# Minibinder substitutions against deoxyribose-phosphate aldolase

The site on deoxyribose-phosphate aldolase from Clostridium novyi mixes nonpolar patches with charged side chains and exposed backbone. A binder must cover the nonpolar surface while leaving the polar groups either water or a suitable partner. The candidate here is a 71-residue minibinder with two helices. All structures and binding effects below are computed predictions, not laboratory measurements.

Target sequence: MNLNKYIDHTLLKPQATEEDIKKICKEAKEYNFASVCVNTCYTSLVSKELEGTDVTTCVVVGFPLGATTTETKAFEAKQAIEQGAGEVDMVINVGALKSKKYDYVKKDIEAVVEAAKGKALVKVILENCLLEKEEIVKACELSKEAGADFVKTSTGFSTGGAKVEDVKLMRETVGPDMGVKASGAVRTKEDAEAVIAAGANRIGASSSIAIVEGTKSENAGY

Starting binder: QGSFDDFVTPEEFVEFYRLFDIMANAYDRYMAAKEDGDSTPADVRRAQQNFERAFEAHAALFGMVLHRKRQ

A model of the two together, with the target as the first chain:
Amino acid sequence: MNLNKYIDHTLLKPQATEEDIKKICKEAKEYNFASVCVNTCYTSLVSKELEGTDVTTCVVVGFPLGATTTETKAFEAKQAIEQGAGEVDMVINVGALKSKKYDYVKKDIEAVVEAAKGKALVKVILENCLLEKEEIVKACELSKEAGADFVKTSTGFSTGGAKVEDVKLMRETVGPDMGVKASGAVRTKEDAEAVIAAGANRIGASSSIAIVEGTKSENAGY
Amino acid sequence: QGSFDDFVTPEEFVEFYRLFDIMANAYDRYMAAKEDGDSTPADVRRAQQNFERAFEAHAALFGMVLHRKRQ
């Protein structure tokens, strides 16, 4: 089972250094992962490190809270794409979704999609641990209507990560023509298999080598 | 427009769910074999191989659909 092209090899810690970023780029090239996923200040560095390879530069936008302006999210996406990002993981405005401001949520996503049009994939992070099931369904529907390419479970910076139940709900909602990314607490091959069987076709992980080799990366603690 | 919605044919829609269901069911049988005290290592390996084959078939169709949609 070849999982390598399912993996967005991720380093989003605020204390990450350029040396740390170069290390994950080297690892991603060695294993031929789908992408390296970083904060936007590292876009040019990652794009240079990955030049000439099949590994894509992925960045996070409006991250992790999703509570910035639509214009700011669109600009952050546009700038990252100009610097070589091929994938953009934006965070939904969770508060607007809970307030049932659906036109606002949709336009927020549309602005990032428009900035990426013809140039990059857009994934919408829902932050499922903050949402009721009905809100997950609605956010998936709005993301699809807005023209996003993926829905994604989690930032990794909140109270919960990917859950098989939520991945299944997301896949059922968006159908066969949209991606589902599971992220947050996917650390083992067994974790990856579970979310894939539930409908994920991309995985955000830092334990990426352990996942694809079927080994443990750390002690059994979370 | 319809440019995004036109990339999944009725035939591909049916085939996607057929292959997804096969993969999901193969996963359940694989987990059941791992947890069953009466399963031999060979039984577990066969269940794992069935899941991996179903995964490959589903992944191939799904990758093709997503690639075409983006063009």

Each mutant is compared with the parent sequence, meaning the best design so far.

## Phe51Leu/Glu56Phe/Arg70Asn

The predicted effect of Phe51Leu/Glu56Phe/Arg70Asn is negative. The binder's second helix loses one aromatic ring, gains another and sheds two charges. Neither parent nor mutant docks reliably, so contacts cannot explain the result.

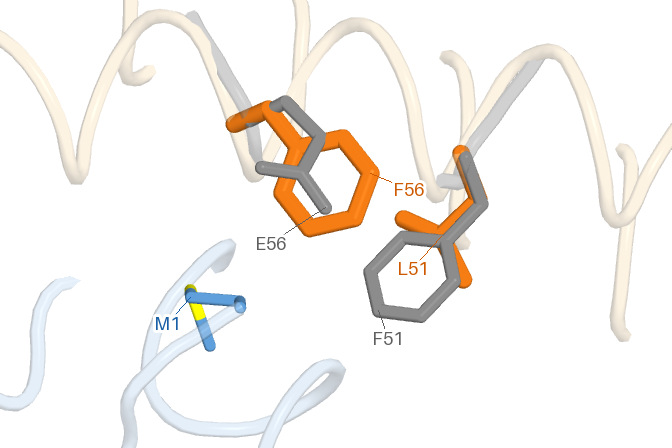
Phe51Leu/Glu56Phe near target Met1, with the parent overlaid on the mutant pose, old side chains gray, new ones orange and target residues blue. Throughout, dashed lines are the polar contacts of just the one model drawn; only those that persist from model to model count as bonds in the text.

## Val65Ala/Arg70Gln

Val65Ala/Arg70Gln is expected to hurt. It trims a branched side chain and removes a positive charge near the end of the binder's second helix, and the binding position stays uncertain.

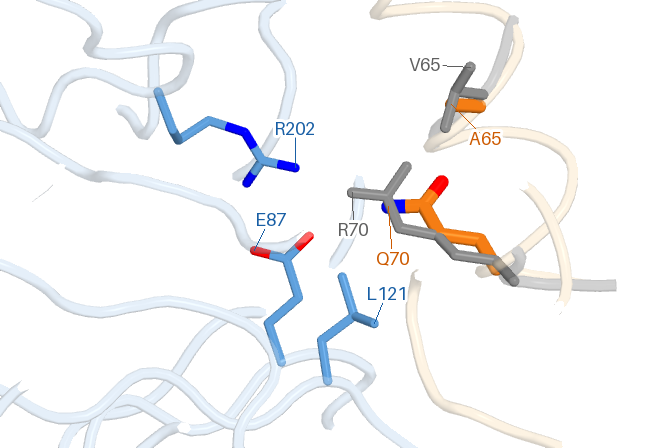
Val65Ala/Arg70Gln with target Glu87, Leu121 and Arg202, the parent overlaid on the mutant pose.

## Tyr27Met/Phe51Tyr

For Tyr27Met/Phe51Tyr, the prediction is negative. A flexible thioether replaces a ring on the binder's first helix, while a ring on the second gains a hydroxyl. No trustworthy contacts separate their effects.

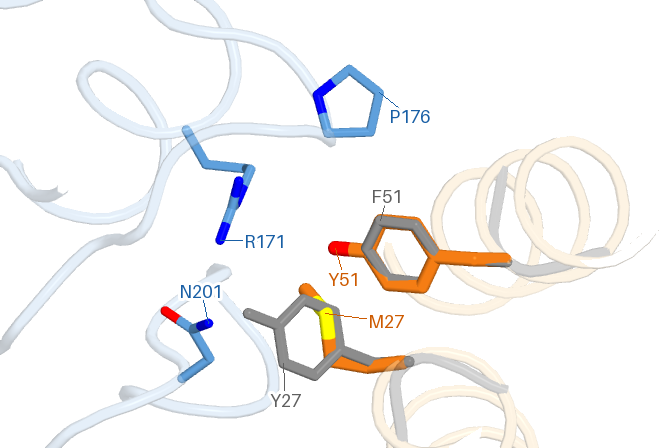
Tyr27Met/Phe51Tyr with target Arg171, Pro176 and Asn201, the parent overlaid on the mutant pose.

## Leu66Tyr

Leu66Tyr, on the binder's second helix, has a negative predicted effect. A rigid phenol may be harder to accommodate than leucine, though the docking is too uncertain to show this.

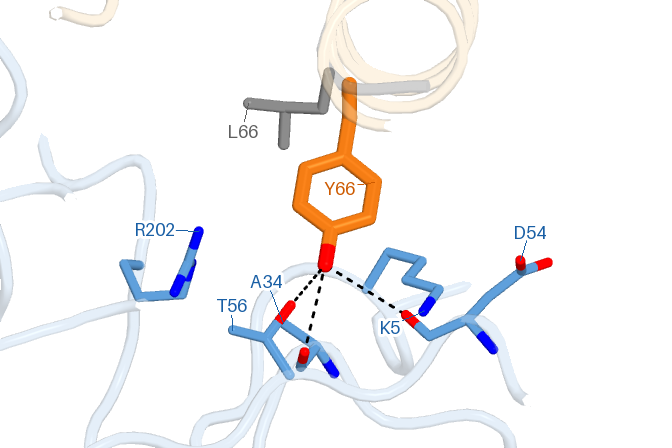
Leu66Tyr with target Lys5, Thr56 and Arg202, the parent overlaid on the mutant pose.

## Leu66Arg

Leu66Arg is predicted to be neutral and is not kept. Placement remains unresolved, but tolerance of a long, flexible arginine suggests that size alone does not explain the tyrosine result.

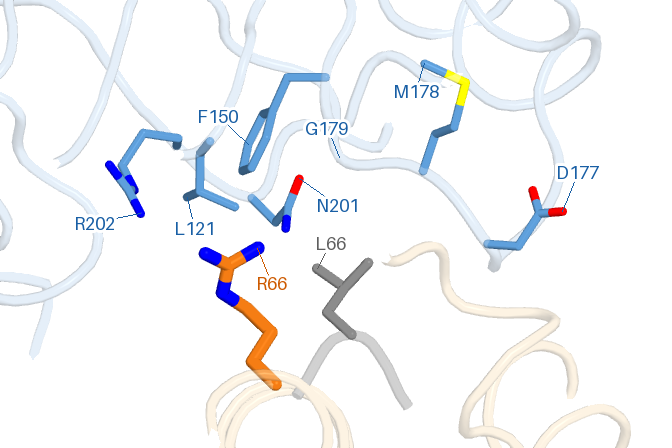
Leu66Arg with target residues including Leu121, Phe150 and Asp177.

## Lys69Arg

Little change is expected from Lys69Arg. It preserves the positive charge near the binder's C-terminus and does not settle the docking, so lysine stays.

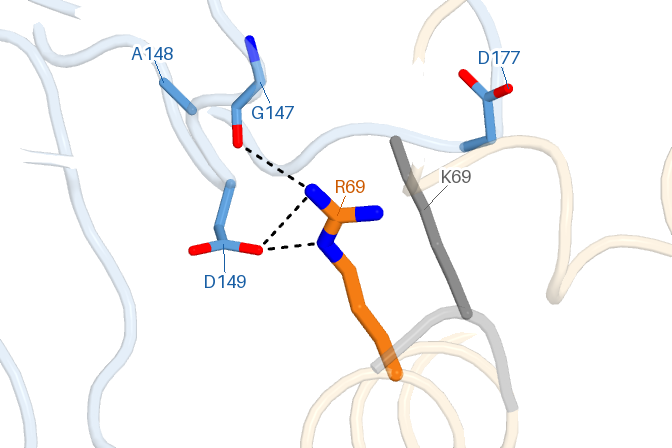
Lys69Arg with target Gly147, Ala148, Asp149 and Asp177.

## Phe13Lys/Val65Pro/Arg70Gln

Together, Phe13Lys/Val65Pro/Arg70Gln have a neutral predicted effect. The binder's first helix gains a charge, while the second loses one and takes a proline, which usually disrupts helices. With no dependable pose, opposing effects could go unseen.

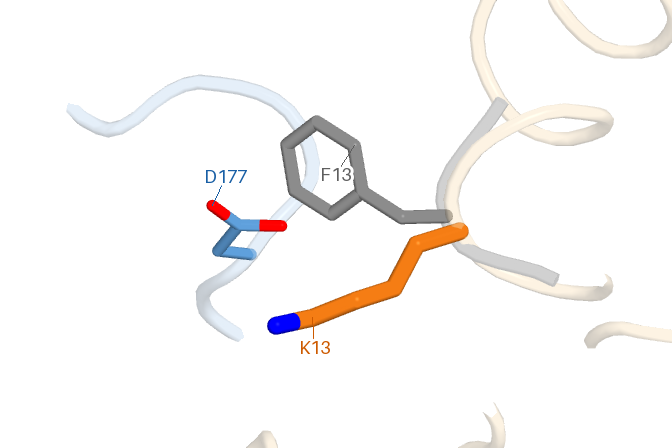
Phe13Lys near target Asp177, the parent overlaid on the mutant pose.

## Arg70Gln

Alone, Arg70Gln is expected neither to help nor to hurt, and the binder still lacks a defined placement. The earlier Val65Ala/Arg70Gln loss therefore probably comes from the alanine or from the combination.

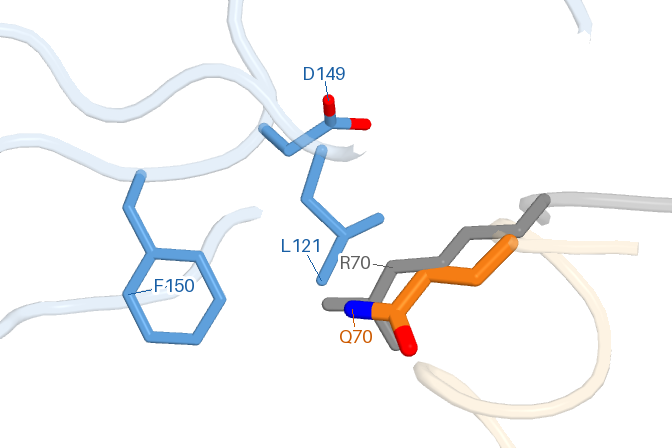
Arg70Gln with target Leu121, Asp149 and Phe150.

## Val8Asn/Ala24Ser/Phe51Glu

Val8Asn/Ala24Ser/Phe51Glu is predicted to hurt. Nonpolar side chains become polar in the binder's N-terminal loop and both helices. Lost hydrophobic surface is a plausible cause, without reliable contacts to support it.

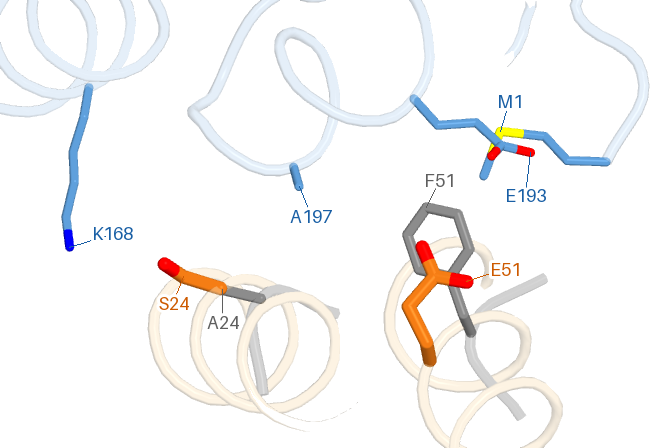
Ala24Ser/Phe51Glu with target Met1, Lys168, Glu193 and Ala197.

## Phe20Ile/Phe51Tyr/Phe55Leu

The computed effect of Phe20Ile/Phe51Tyr/Phe55Leu is negative. Each binder helix trades a ring for a smaller aliphatic group, and position 51 becomes more polar. The pose is doubtful, and no single substitution can be blamed.

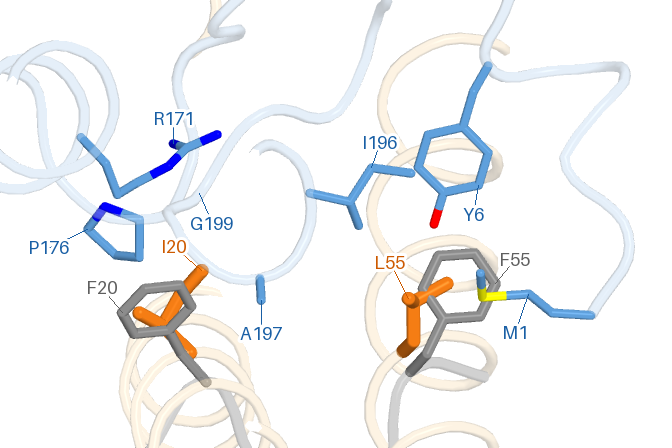
Phe20Ile/Phe55Leu with target residues including Met1, Tyr6, Arg171 and Ile196.

## Glu56Tyr

Glu56Tyr, on the binder's second helix, is expected to hurt. Docking is again ambiguous. Both mutants with a ring here fare worse, hinting that the carboxylate suits this position better, though only this one isolates the change.

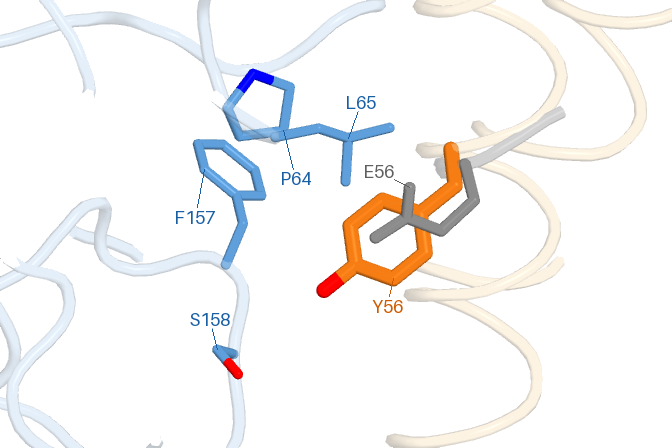
Glu56Tyr with target Pro64, Leu65, Phe157 and Ser158, the parent overlaid on the mutant pose.

## Phe51Met

Phe51Met has a negative predicted effect, leaving the starting binder as the parent sequence. No firm contacts are available, but methionine is also hydrophobic, so the phenyl ring's shape may matter. The mixed mutants carrying leucine, tyrosine or glutamate at binder position 51 fit that reading.

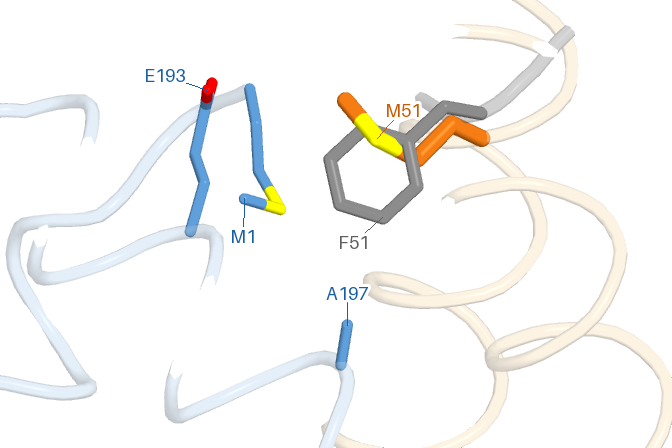
Phe51Met with target Met1, Glu193 and Ala197.

## Phe4Leu/Gln48Tyr

Phe4Leu/Gln48Tyr is expected to help and becomes the parent sequence. Unlike its predecessor, it docks well enough for contacts to be read. Tyr48, on the binder's second helix, lies against target Glu193 and hydrogen-bonds to it, while Leu4 in the binder's loop only grazes target Asp177.

Tyrosine suits a glutamate because its ring can cover the methylene groups and its hydroxyl can donate a hydrogen bond. That is a plausible source of the gain, but neither substitution is tested alone.

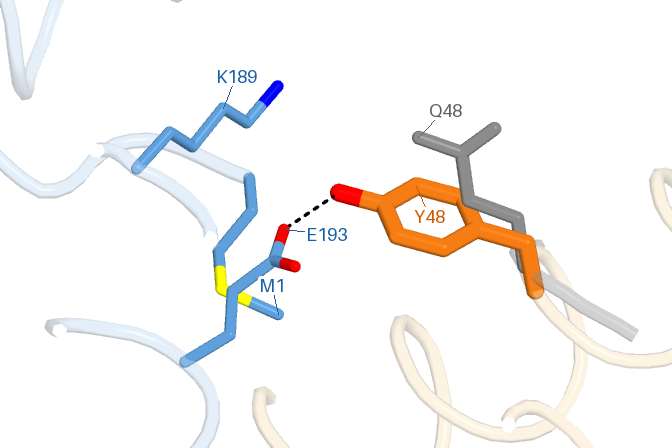
Gln48Tyr with target Met1, Lys189 and Glu193.

## Ser3Pro/Asp5Arg/Phe13Lys

The predicted effect of Ser3Pro/Asp5Arg/Phe13Lys is strongly positive, and all three are carried forward. In the parent's loop, Asp5 sits near the like charge of target Asp177. Arginine removes that pairing without forming a lasting contact of its own. Binder position 3 has no stable partner before or after, although proline may stiffen the loop. On the first helix, Lys13 rests against target Pro176, as phenylalanine did.

Relief of repulsion could explain the gain, but the credit cannot be divided. Phe13Lys also appeared in a neutral mutant, so any benefit from it may depend on context.

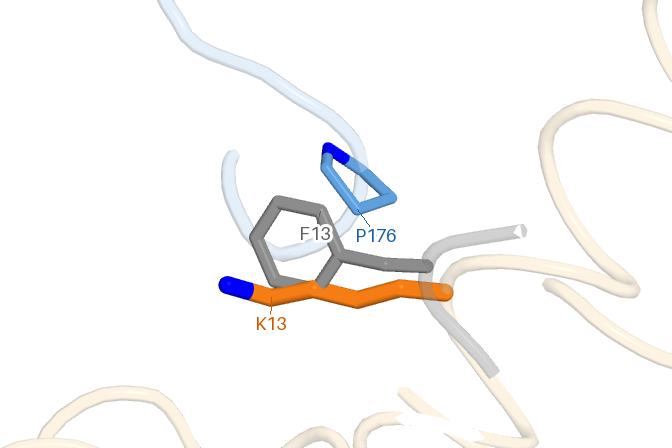
Phe13Lys beside target Pro176.

## Ala57Val

Ala57Val is expected to hurt and is dropped. Neither side chain on the binder's second helix steadily touches the target, yet the pose moves. Binder Pro3 now meets target Ala148, Asp149 and Met178. Meanwhile, binder Lys13 leaves target Pro176, binder Arg70 leaves target Leu121, and binder Lys69 loses its hydrogen bond to the target's Asp177 backbone. The effect seems indirect, perhaps because β-branched valine fits a helix less well than alanine.

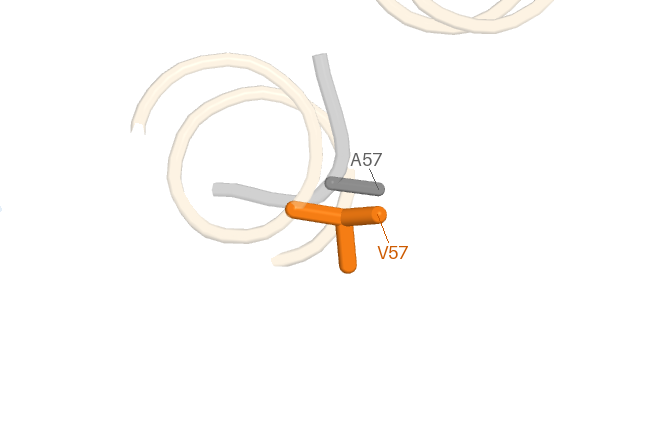
Ala57Val, with no target residue near enough to be drawn.

## Phe16Leu

Phe16Leu has a large positive predicted effect and joins the parent sequence. On the binder's first helix, phenylalanine contacts target Arg171 and Pro176, whereas leucine contacts Pro176 and Asp177. The binder's N-terminal loop also engages: Pro3 meets target Gly147, the Leu4 backbone hydrogen-bonds to target Asp149, and Arg5 hydrogen-bonds to the backbone of target Lys144.

The smaller side chain may let helix and loop settle more closely onto the target. Binder Lys69 again loses its bond to the target's Asp177 backbone, so that bond appears dispensable.

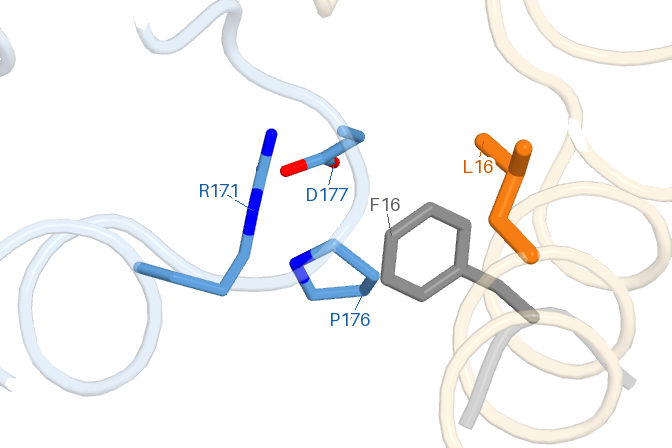
Phe16Leu with target Arg171, Pro176 and Asp177.

## Phe20Tyr

The predicted effect of Phe20Tyr is neutral, so phenylalanine stays. From the binder's first helix, it covers target Arg171, Ala197, Ala198 and Gly199. Tyrosine adds a hydrogen bond to Arg171 and keeps Gly199, but exchanges the alanines for Pro176. Elsewhere, binder Phe51 reaches target Ala197, while binder Leu66 leaves target Phe150. These gains and losses may cancel, particularly since a hydroxyl must give up water to form a new bond.

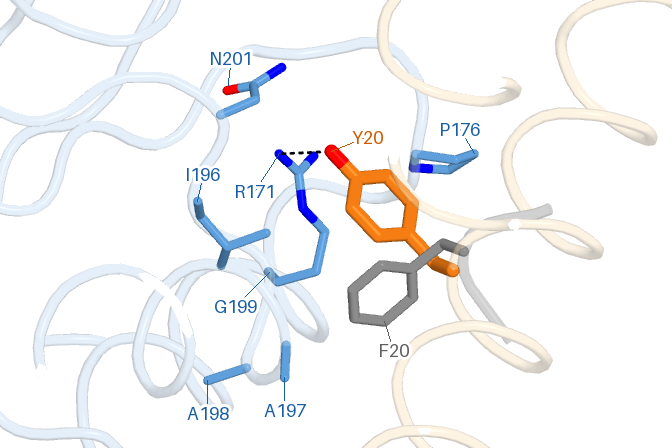
Phe20Tyr with target residues including Arg171, Pro176, Ala197 and Gly199.

## Ala59Val

Ala59Val is predicted to hurt and is not retained. Both side chains, on the binder's second helix, touch target Tyr6, but binder Leu66 switches from target Phe150 to Leu121. Extra bulk against the tyrosine may nudge the helix, or valine may again be the poorer helix former.

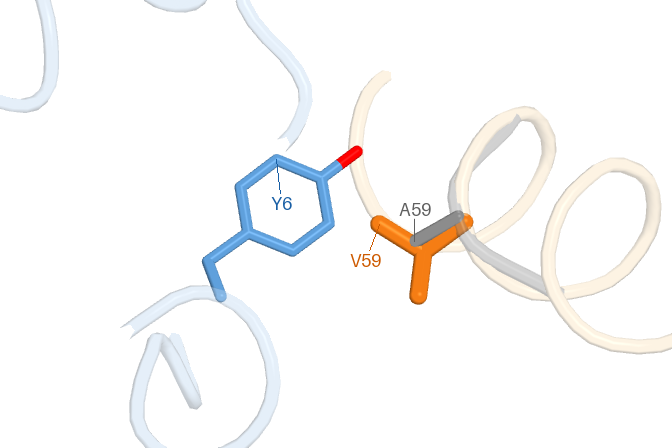
Ala59Val beside target Tyr6.

## Pro3Ser

Restoring serine with Pro3Ser is expected to make little difference, and proline stays. Either loop residue contacts target Gly147. Binder Arg5 gains packing with target Met178 but approaches the like charge of Lys144, and binder Lys13 loses its salt bridge to target Asp177. Neither the proline nor that bridge seems essential in this background.

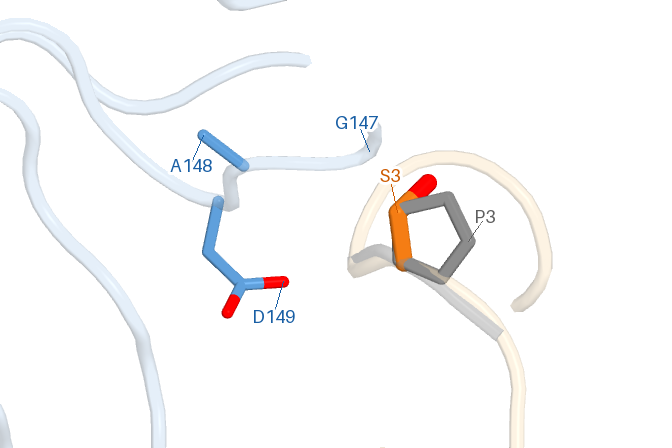
Pro3Ser with target Gly147, Ala148 and Asp149.

## Ser3Pro/Phe4Leu/Asp5Arg/Phe13Lys/Phe16Leu/Gln48Tyr

The best design carries these six substitutions. It is predicted to bind far better than the start, with a confidently modelled interface.

Final binder: QGPLRDFVTPEEKVELYRLFDIMANAYDRYMAAKEDGDSTPADVRRAYQNFERAFEAHAALFGMVLHRKRQ

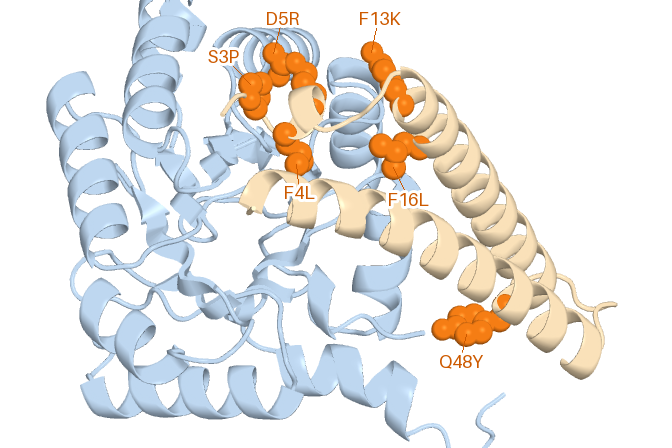
The whole final complex, with the target pale blue, the binder pale orange and side chains that differ from the start as orange spheres.

## What the target wants from a binder

The predictions favor an aromatic, largely nonpolar face across both helices. Binder Phe20, Met23 and Tyr27 cover much of the target stretch from Glu193 to Gly199, and binder Tyr48 supplies a ring and a hydrogen bond for Glu193. Binder Phe51 and Phe55 lie against the target's N-terminus, while Phe62 and Leu66 reach target Met178 and Phe150, respectively. Smaller residues are preferred elsewhere on the binder: leucine at 16, beside target Pro176, and alanine at 59, against target Tyr6.

Around this face, the models favor positive charge near the target's acids. Binder Arg5 and Lys13 adjoin target Asp177, and the binder's loop backbone bonds to target Asp149. Binder Lys69 and Arg70 form salt bridges with target Asp149 and Glu87, respectively, although both positions were varied only before the pose was defined.

The predictions argue against replacing binder Phe51, or placing a ring at 56, tyrosine at 66, or valine at 57 or 59. Less certainly, they also disfavor an acid at binder position 5, next to target Asp177.